# Side-chain swaps in a nanobody designed against a helix-turn-helix protein

The target was a helix-turn-helix protein from Oxalobacteraceae.

Target sequence: MQFNKNQFGVPQYPHDDARRLFVLASAIDLLERPTSSAIDDLTGIDKTTIDSEVDKLREQYGMVIHKFGEIYRIESWGKILNKEIVAKAMKAED

Starting nanobody (VHH), numbered sequentially along the chain: QVQLVETGGGLVQPGGSLRLSCTASGFPLSSFLMRWVRQAPGKGLEWLSGIIGRNDFTTYADSVKGRFTISRDNAKNTLYLQMNSLQPDDTAVYFCAAANLDGSGSSSRGGAPDYWGQGTQVTVSS

All structures and binding effects described here are computed predictions, which only experiments could confirm.

## F57D and G110N

Swapping in F57D in CDR2 and G110N in CDR3 gave a far poorer predicted binder than the starting design. The F57 ring had rested against the target's helical residues L30, A87, M90 and K91, while G110 only grazed target Q7. The variant could not be placed reliably, probably because a charged aspartate suited that largely nonpolar patch badly.

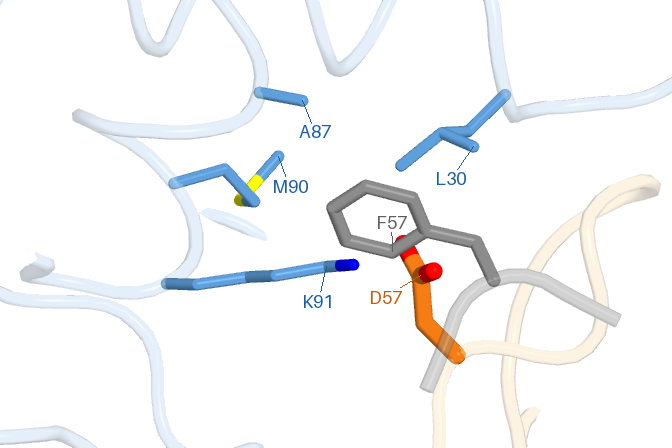
F57D beside target L30, A87, M90 and K91, with the old side chain gray, the new one orange and target residues blue. These views use one predicted model apiece and draw its polar contacts as dashes; only those that persist from model to model count as bonds in the text.

## S107N and A112P

The CDR3 swaps S107N and A112P were predicted to weaken binding. S107 had brushed target D40 and A112 had no steady partner; both replacements only skimmed target Q7. Binder R35 lost its packing on target F8, which may have outweighed gains elsewhere, including a salt bridge from binder R109 to target D40.

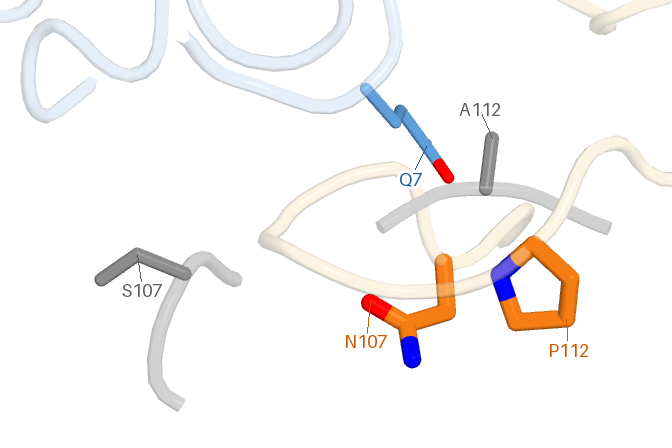
S107N and A112P near target Q7, with the old binder overlaid on the new pose.

## I52Q and S107K

With I52Q in CDR2 and S107K in CDR3, the nanobody was predicted to bind much more weakly. I52 had packed against target L30, and no dependable binding geometry emerged for the variant. Trading that hydrophobic contact for a polar amide seemed a likelier cause than changing the peripheral S107.

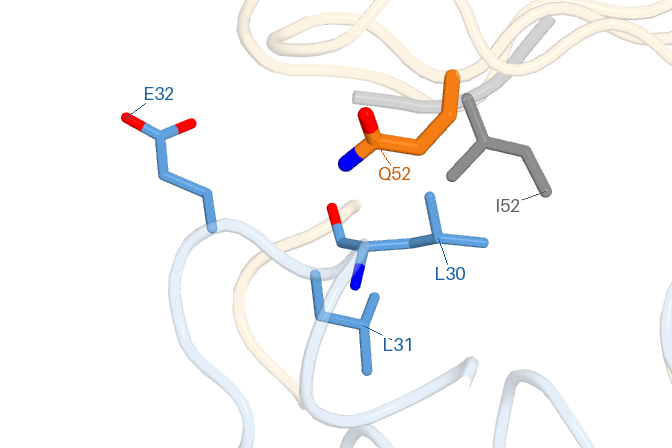
I52Q near target L30, L31 and E32, with the variant overlaid on the earlier pose.

## G105K and S107R

Two basic swaps in CDR3, G105K and S107R, left predicted binding about the same. Position 105 still had no steady partner, while R107 formed salt bridges with target D40 and D41. Such pairs may barely repay the cost of shedding water.

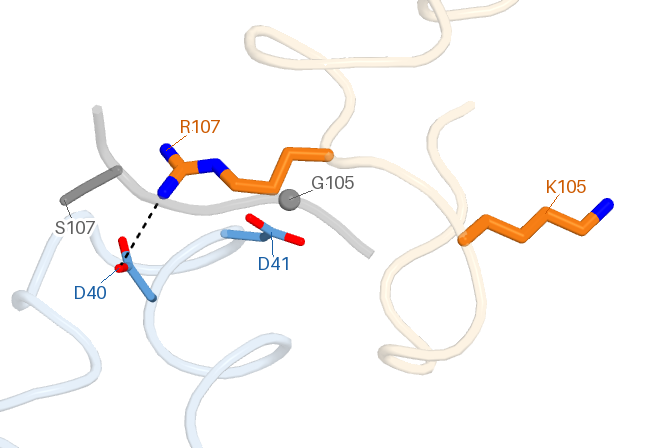
S107R and G105K with target D40 and D41, the old binder overlaid on the new pose.

## S31N and I52T

Combining S31N in CDR1 with I52T in CDR2 was predicted to weaken binding sharply. S31 had only grazed target E32, whereas I52 lay against target L30. The variant had no trustworthy pose. Both polar replacements of I52 thus accompanied large losses, suggesting a need for hydrophobic bulk, although neither was tested alone.

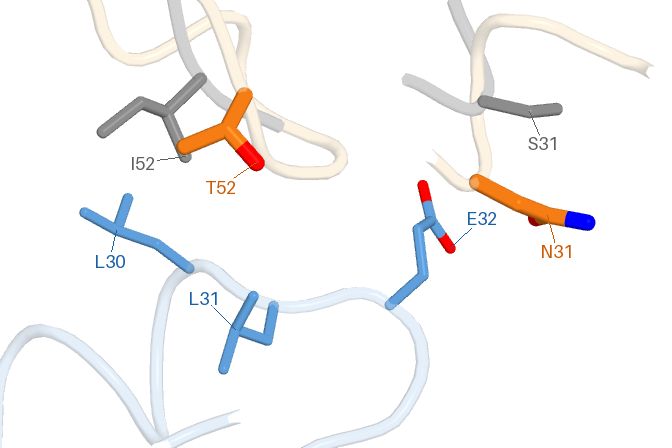
I52T and S31N beside target L30, L31 and E32.

## S31D and S107G

The variant carrying S31D in CDR1 and S107G in CDR3 was predicted to bind about as tightly as the starting design. D31 gave up a marginal contact with target E32, and G107 gained a backbone hydrogen bond to target D41. Neither serine appeared essential.

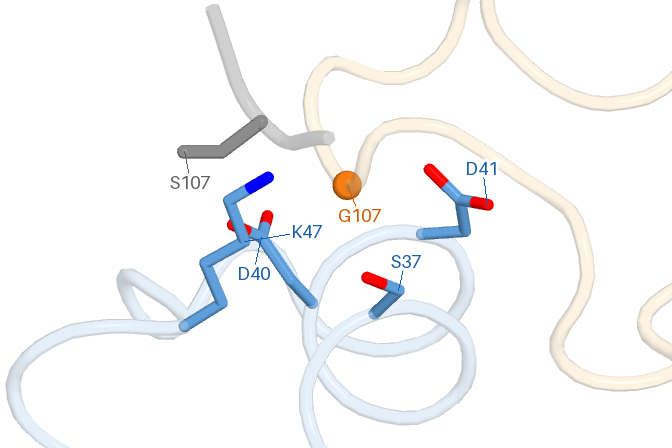
S107G near target S37, D40, D41 and K47, with the old binder overlaid on the new pose.

## G53M and S106K

Predicted binding hardly changed with G53M in CDR2 and S106K in CDR3. Their faint contacts, with target L30 and D41 respectively, disappeared. Elsewhere, binder N55 hydrogen-bonded to the backbone of target L30 and binder T59 packed against target K91, without net benefit.

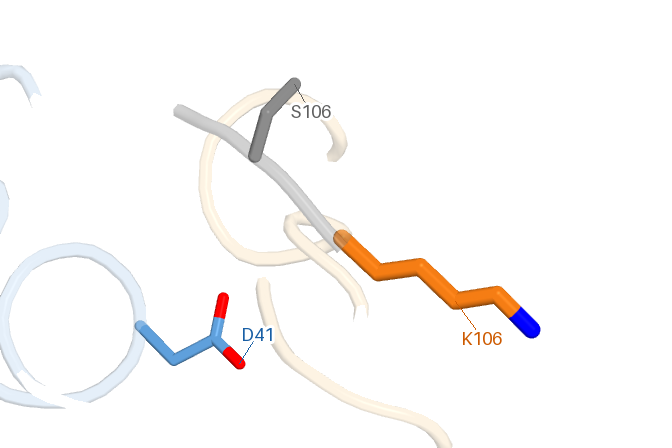
S106K near target D41, with the old binder overlaid on the new pose.

## R35F and G103N

R35F in CDR1 and G103N in CDR3 produced a poorer predicted binder. R35 had hydrogen-bonded to the backbone of target Q7 and leaned on target F8, while G103 scarcely reached target D41. The new pose was uncertain, but a phenyl ring cannot donate that hydrogen bond, which plausibly contributed.

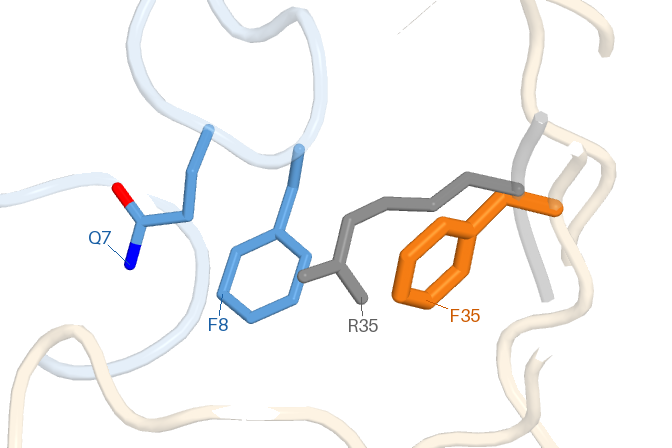
R35F beside target Q7 and F8.

## D102G and A112P

With the CDR3 swaps D102G and A112P, the nanobody was predicted to bind far more tightly. D102 had only brushed target T35 and A38, whereas G102 made a backbone hydrogen bond to target D41. P112 packed against target F8 and D41, although binder L101 lost contact with target L31.

Removing a negative charge near target D41 and freeing the backbone may have let the loop settle. A112P had accompanied a loss alongside S107N, so any benefit from proline apparently depended on context. Both swaps were carried forward, and this variant became the current lead.

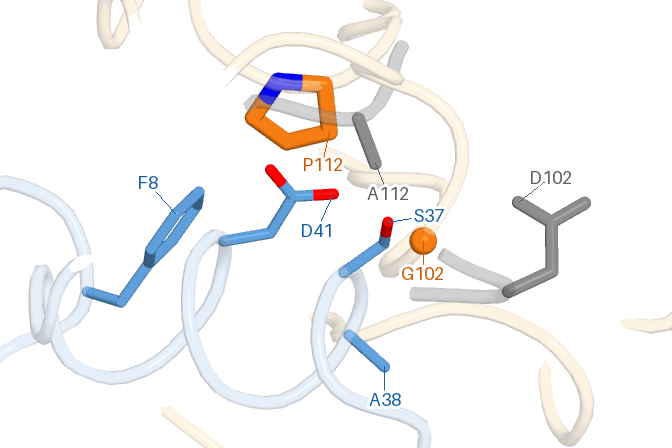
D102G and A112P with target F8, S37, A38 and D41.

## G53K and R109G

Adding G53K in CDR2 and R109G in CDR3 to the current lead was predicted to weaken binding. G53 had grazed target L30, whereas K53 lay against target E32 and formed a salt bridge with it. Position 109 had no steady contact before or after, so the contacts did not explain the loss.

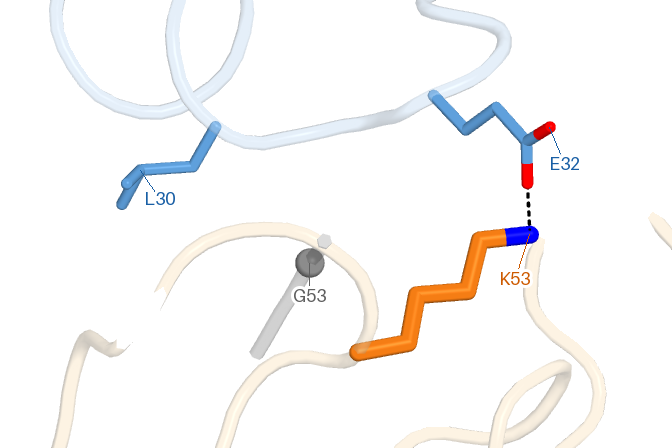
G53K beside target L30 and E32.

## F57W and S104G

A much poorer predicted binder resulted from F57W in CDR2 and S104G in CDR3. W57 kept contact with target L30, M90 and K91 but not A87, and the hydrogen bond from S104 to target D41 vanished. The pose shifted, and binder R54 and P112 stopped packing against target E32 and D41, respectively. The bulkier ring, the missing hydroxyl or both could have been responsible.

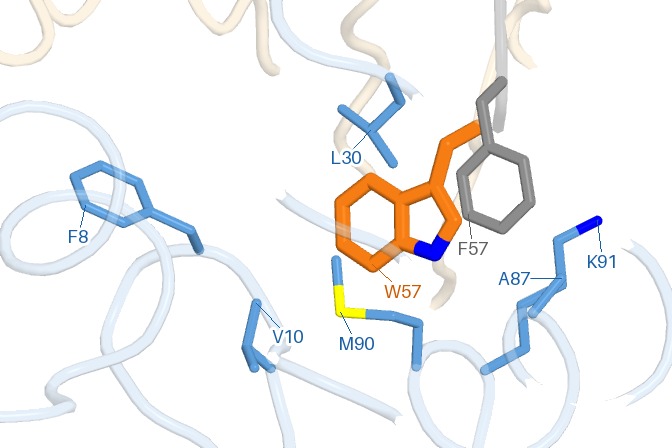
F57W among target F8, V10, L30, A87, M90 and K91.

## L101K and R109L

Together, L101K and R109L in CDR3 were predicted to weaken binding greatly. L101 had nestled against the target's helical A38, D41 and L42, while R109 had no stable partner. No reliable pose was found, perhaps because lysine brought a charge into a site better suited to leucine, despite the nearby aspartate.

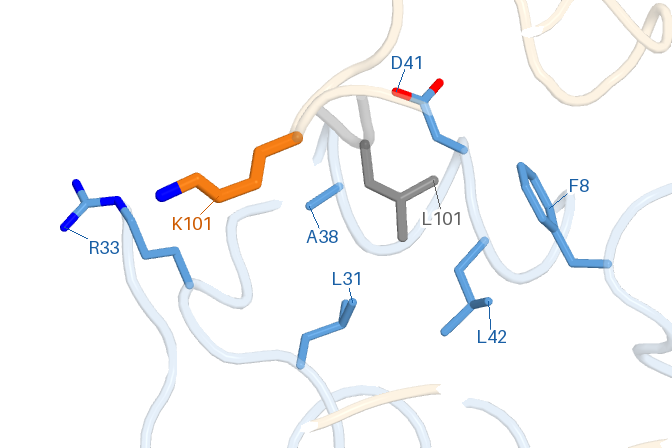
L101K among target F8, L31, R33, A38, D41 and L42.

## A99W and G102Q

The CDR3 variant with A99W and G102Q was predicted to bind far more weakly than the current lead. W99 reached target Q7 as well as F8, and Q102 exchanged the backbone hydrogen bond to target D41 for packing against target R33. In the shifted pose, binder W47 lost target F8 and G9, and binder P112 also lost target F8. The larger side chains may have crowded a closely fitted interface.

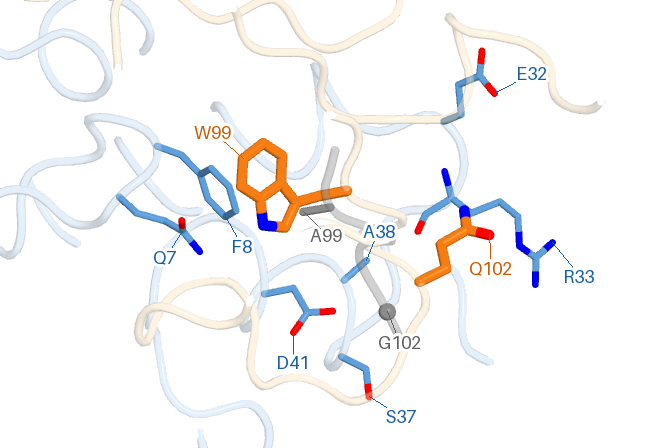
G102Q and A99W with target residues including Q7, F8, R33 and D41.

## R54K and G102T

R54K in CDR2 paired with G102T in CDR3 made a poorer predicted binder. Neither new residue held a steady contact, so R54's packing against target E32 and G102's hydrogen bond to target D41 were both lost. Branched threonine may have disfavored a backbone shape open to glycine.

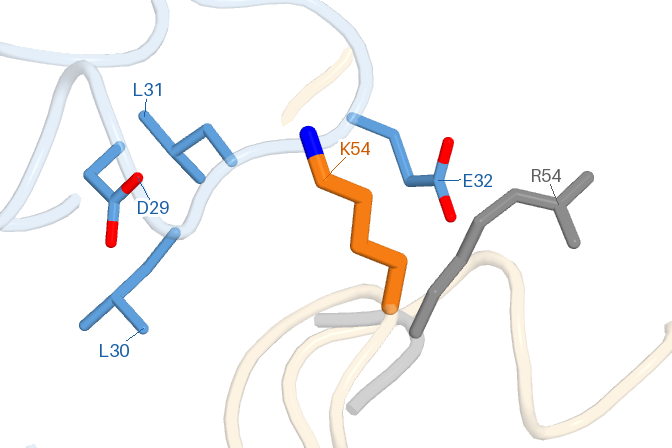
R54K near target D29, L30, L31 and E32.

## R54K and R109G

When R54K was instead paired with R109G in CDR3, predicted binding was essentially unchanged. K54 kept the packing against target E32 and added a salt bridge, binder D62 hydrogen-bonded to target Q2, and position 109 remained unengaged. Tolerance of this pair pointed to G102T and G53K as the likelier causes of the losses in their respective variants.

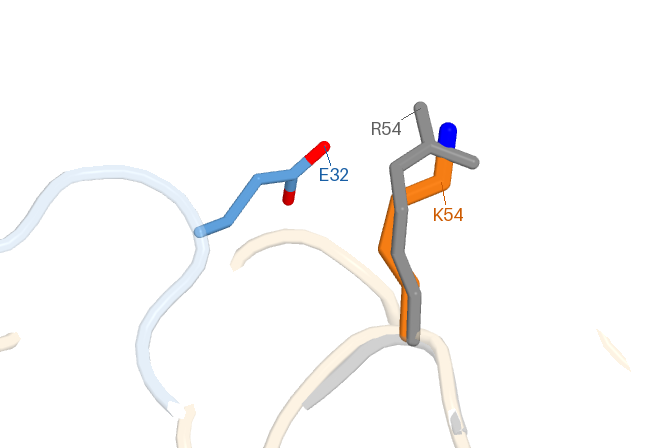
R54K beside target E32.

## R109M and D114S

The CDR3 swaps R109M and D114S were predicted to weaken binding. Neither arginine nor methionine at 109 engaged the target steadily, and S114 lost only a glancing contact with target Q7. These small differences left the outcome unexplained.

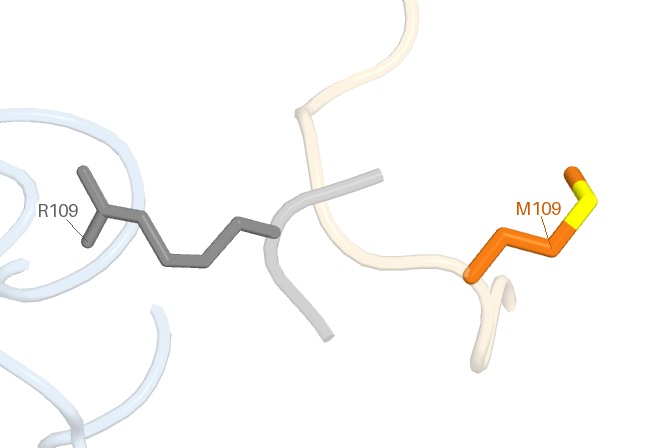
R109M with the old binder overlaid on the new pose and no target residue close enough to draw.

## L29V and G102S

With L29V in CDR1 and G102S in CDR3, the nanobody was predicted to bind more weakly. Binder position 29 had no lasting target contact in either form, while S102 lacked glycine's backbone hydrogen bond to target D41. Even a small side chain at 102 seemed unfavorable, though L29V could have contributed indirectly.

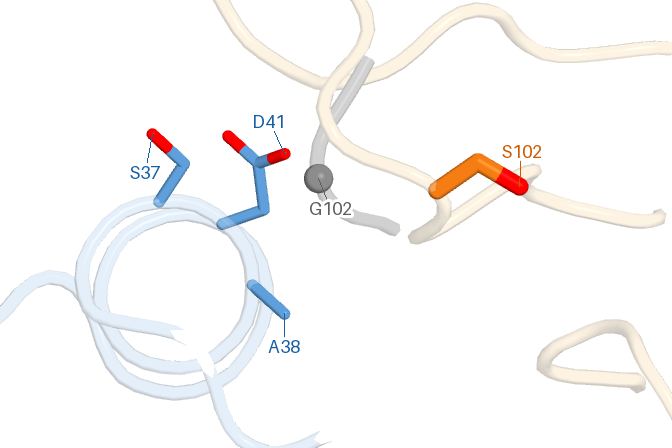
G102S near target S37, A38 and D41.

## T58A and S106R

T58A in CDR2 and S106R in CDR3 yielded a better predicted binder than the current lead. Position 58 grazed target K91 both before and after. S106 had only skimmed target K47, whereas R106 formed a salt bridge with target D41. Binder I52 also gained packing against target L42 and M90, and binder D62 hydrogen-bonded to target Q2. The charge pair and fuller packing may both have helped, but the swaps were not tested separately. Both were kept.

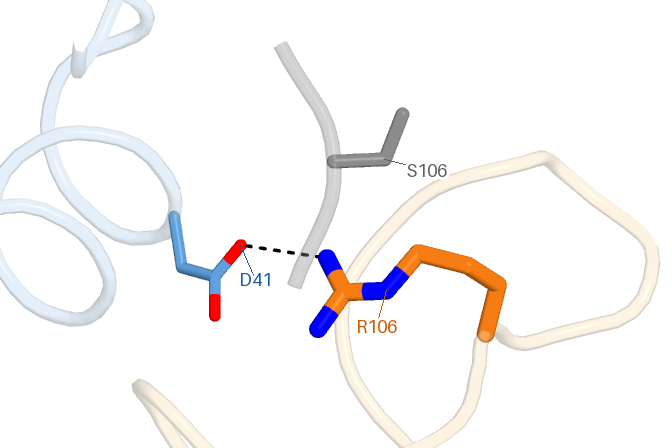
S106R beside target D41, with the old binder overlaid on the new pose.

## T58A, D102G, S106R and A112P combined

The best design overall carried these four swaps. Its interface was modelled with confidence, and it was predicted to bind far more tightly than the starting nanobody.

Final sequence: QVQLVETGGGLVQPGGSLRLSCTASGFPLSSFLMRWVRQAPGKGLEWLSGIIGRNDFATYADSVKGRFTISRDNAKNTLYLQMNSLQPDDTAVYFCAAANLGGSGRSSRGGPPDYWGQGTQVTVSS

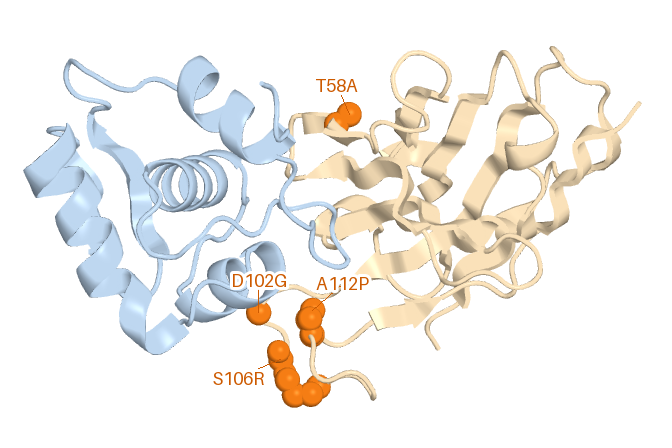
The final complex, with the target pale blue, the binder pale orange and side chains that differ from the start as orange spheres.

The predictions favored a binder that covered two largely nonpolar regions. Target F8 was surrounded by binder L33, R35, W47, A99, L101 and P112, with R35 also hydrogen-bonding to the backbone of target Q7. The surface around target L30, L42 and M90 received binder I52 and F57. The preferred side chains were aliphatic at 52 and 101, phenylalanine at 57, arginine at 35 and small at 99.

Around target D41, the predictions favored glycine at binder position 102 together with proline at 112, and arginine at 106 alongside the CDR2 swap T58A. Binder R54 and the framework residues D62 and K65 supplied polar links to target E32, Q2 and E93, respectively, and lysine could also serve at 54.

Because the swaps came in pairs, these preferences remained inferences. They argued against polar or charged residues at binder positions 52, 57 and 101, tryptophan at 57 or 99, and replacing R35 or G102. They also argued against pursuing salt bridges for their own sake, since variants that gained them at 53, 54 and 107 were no better as predicted binders.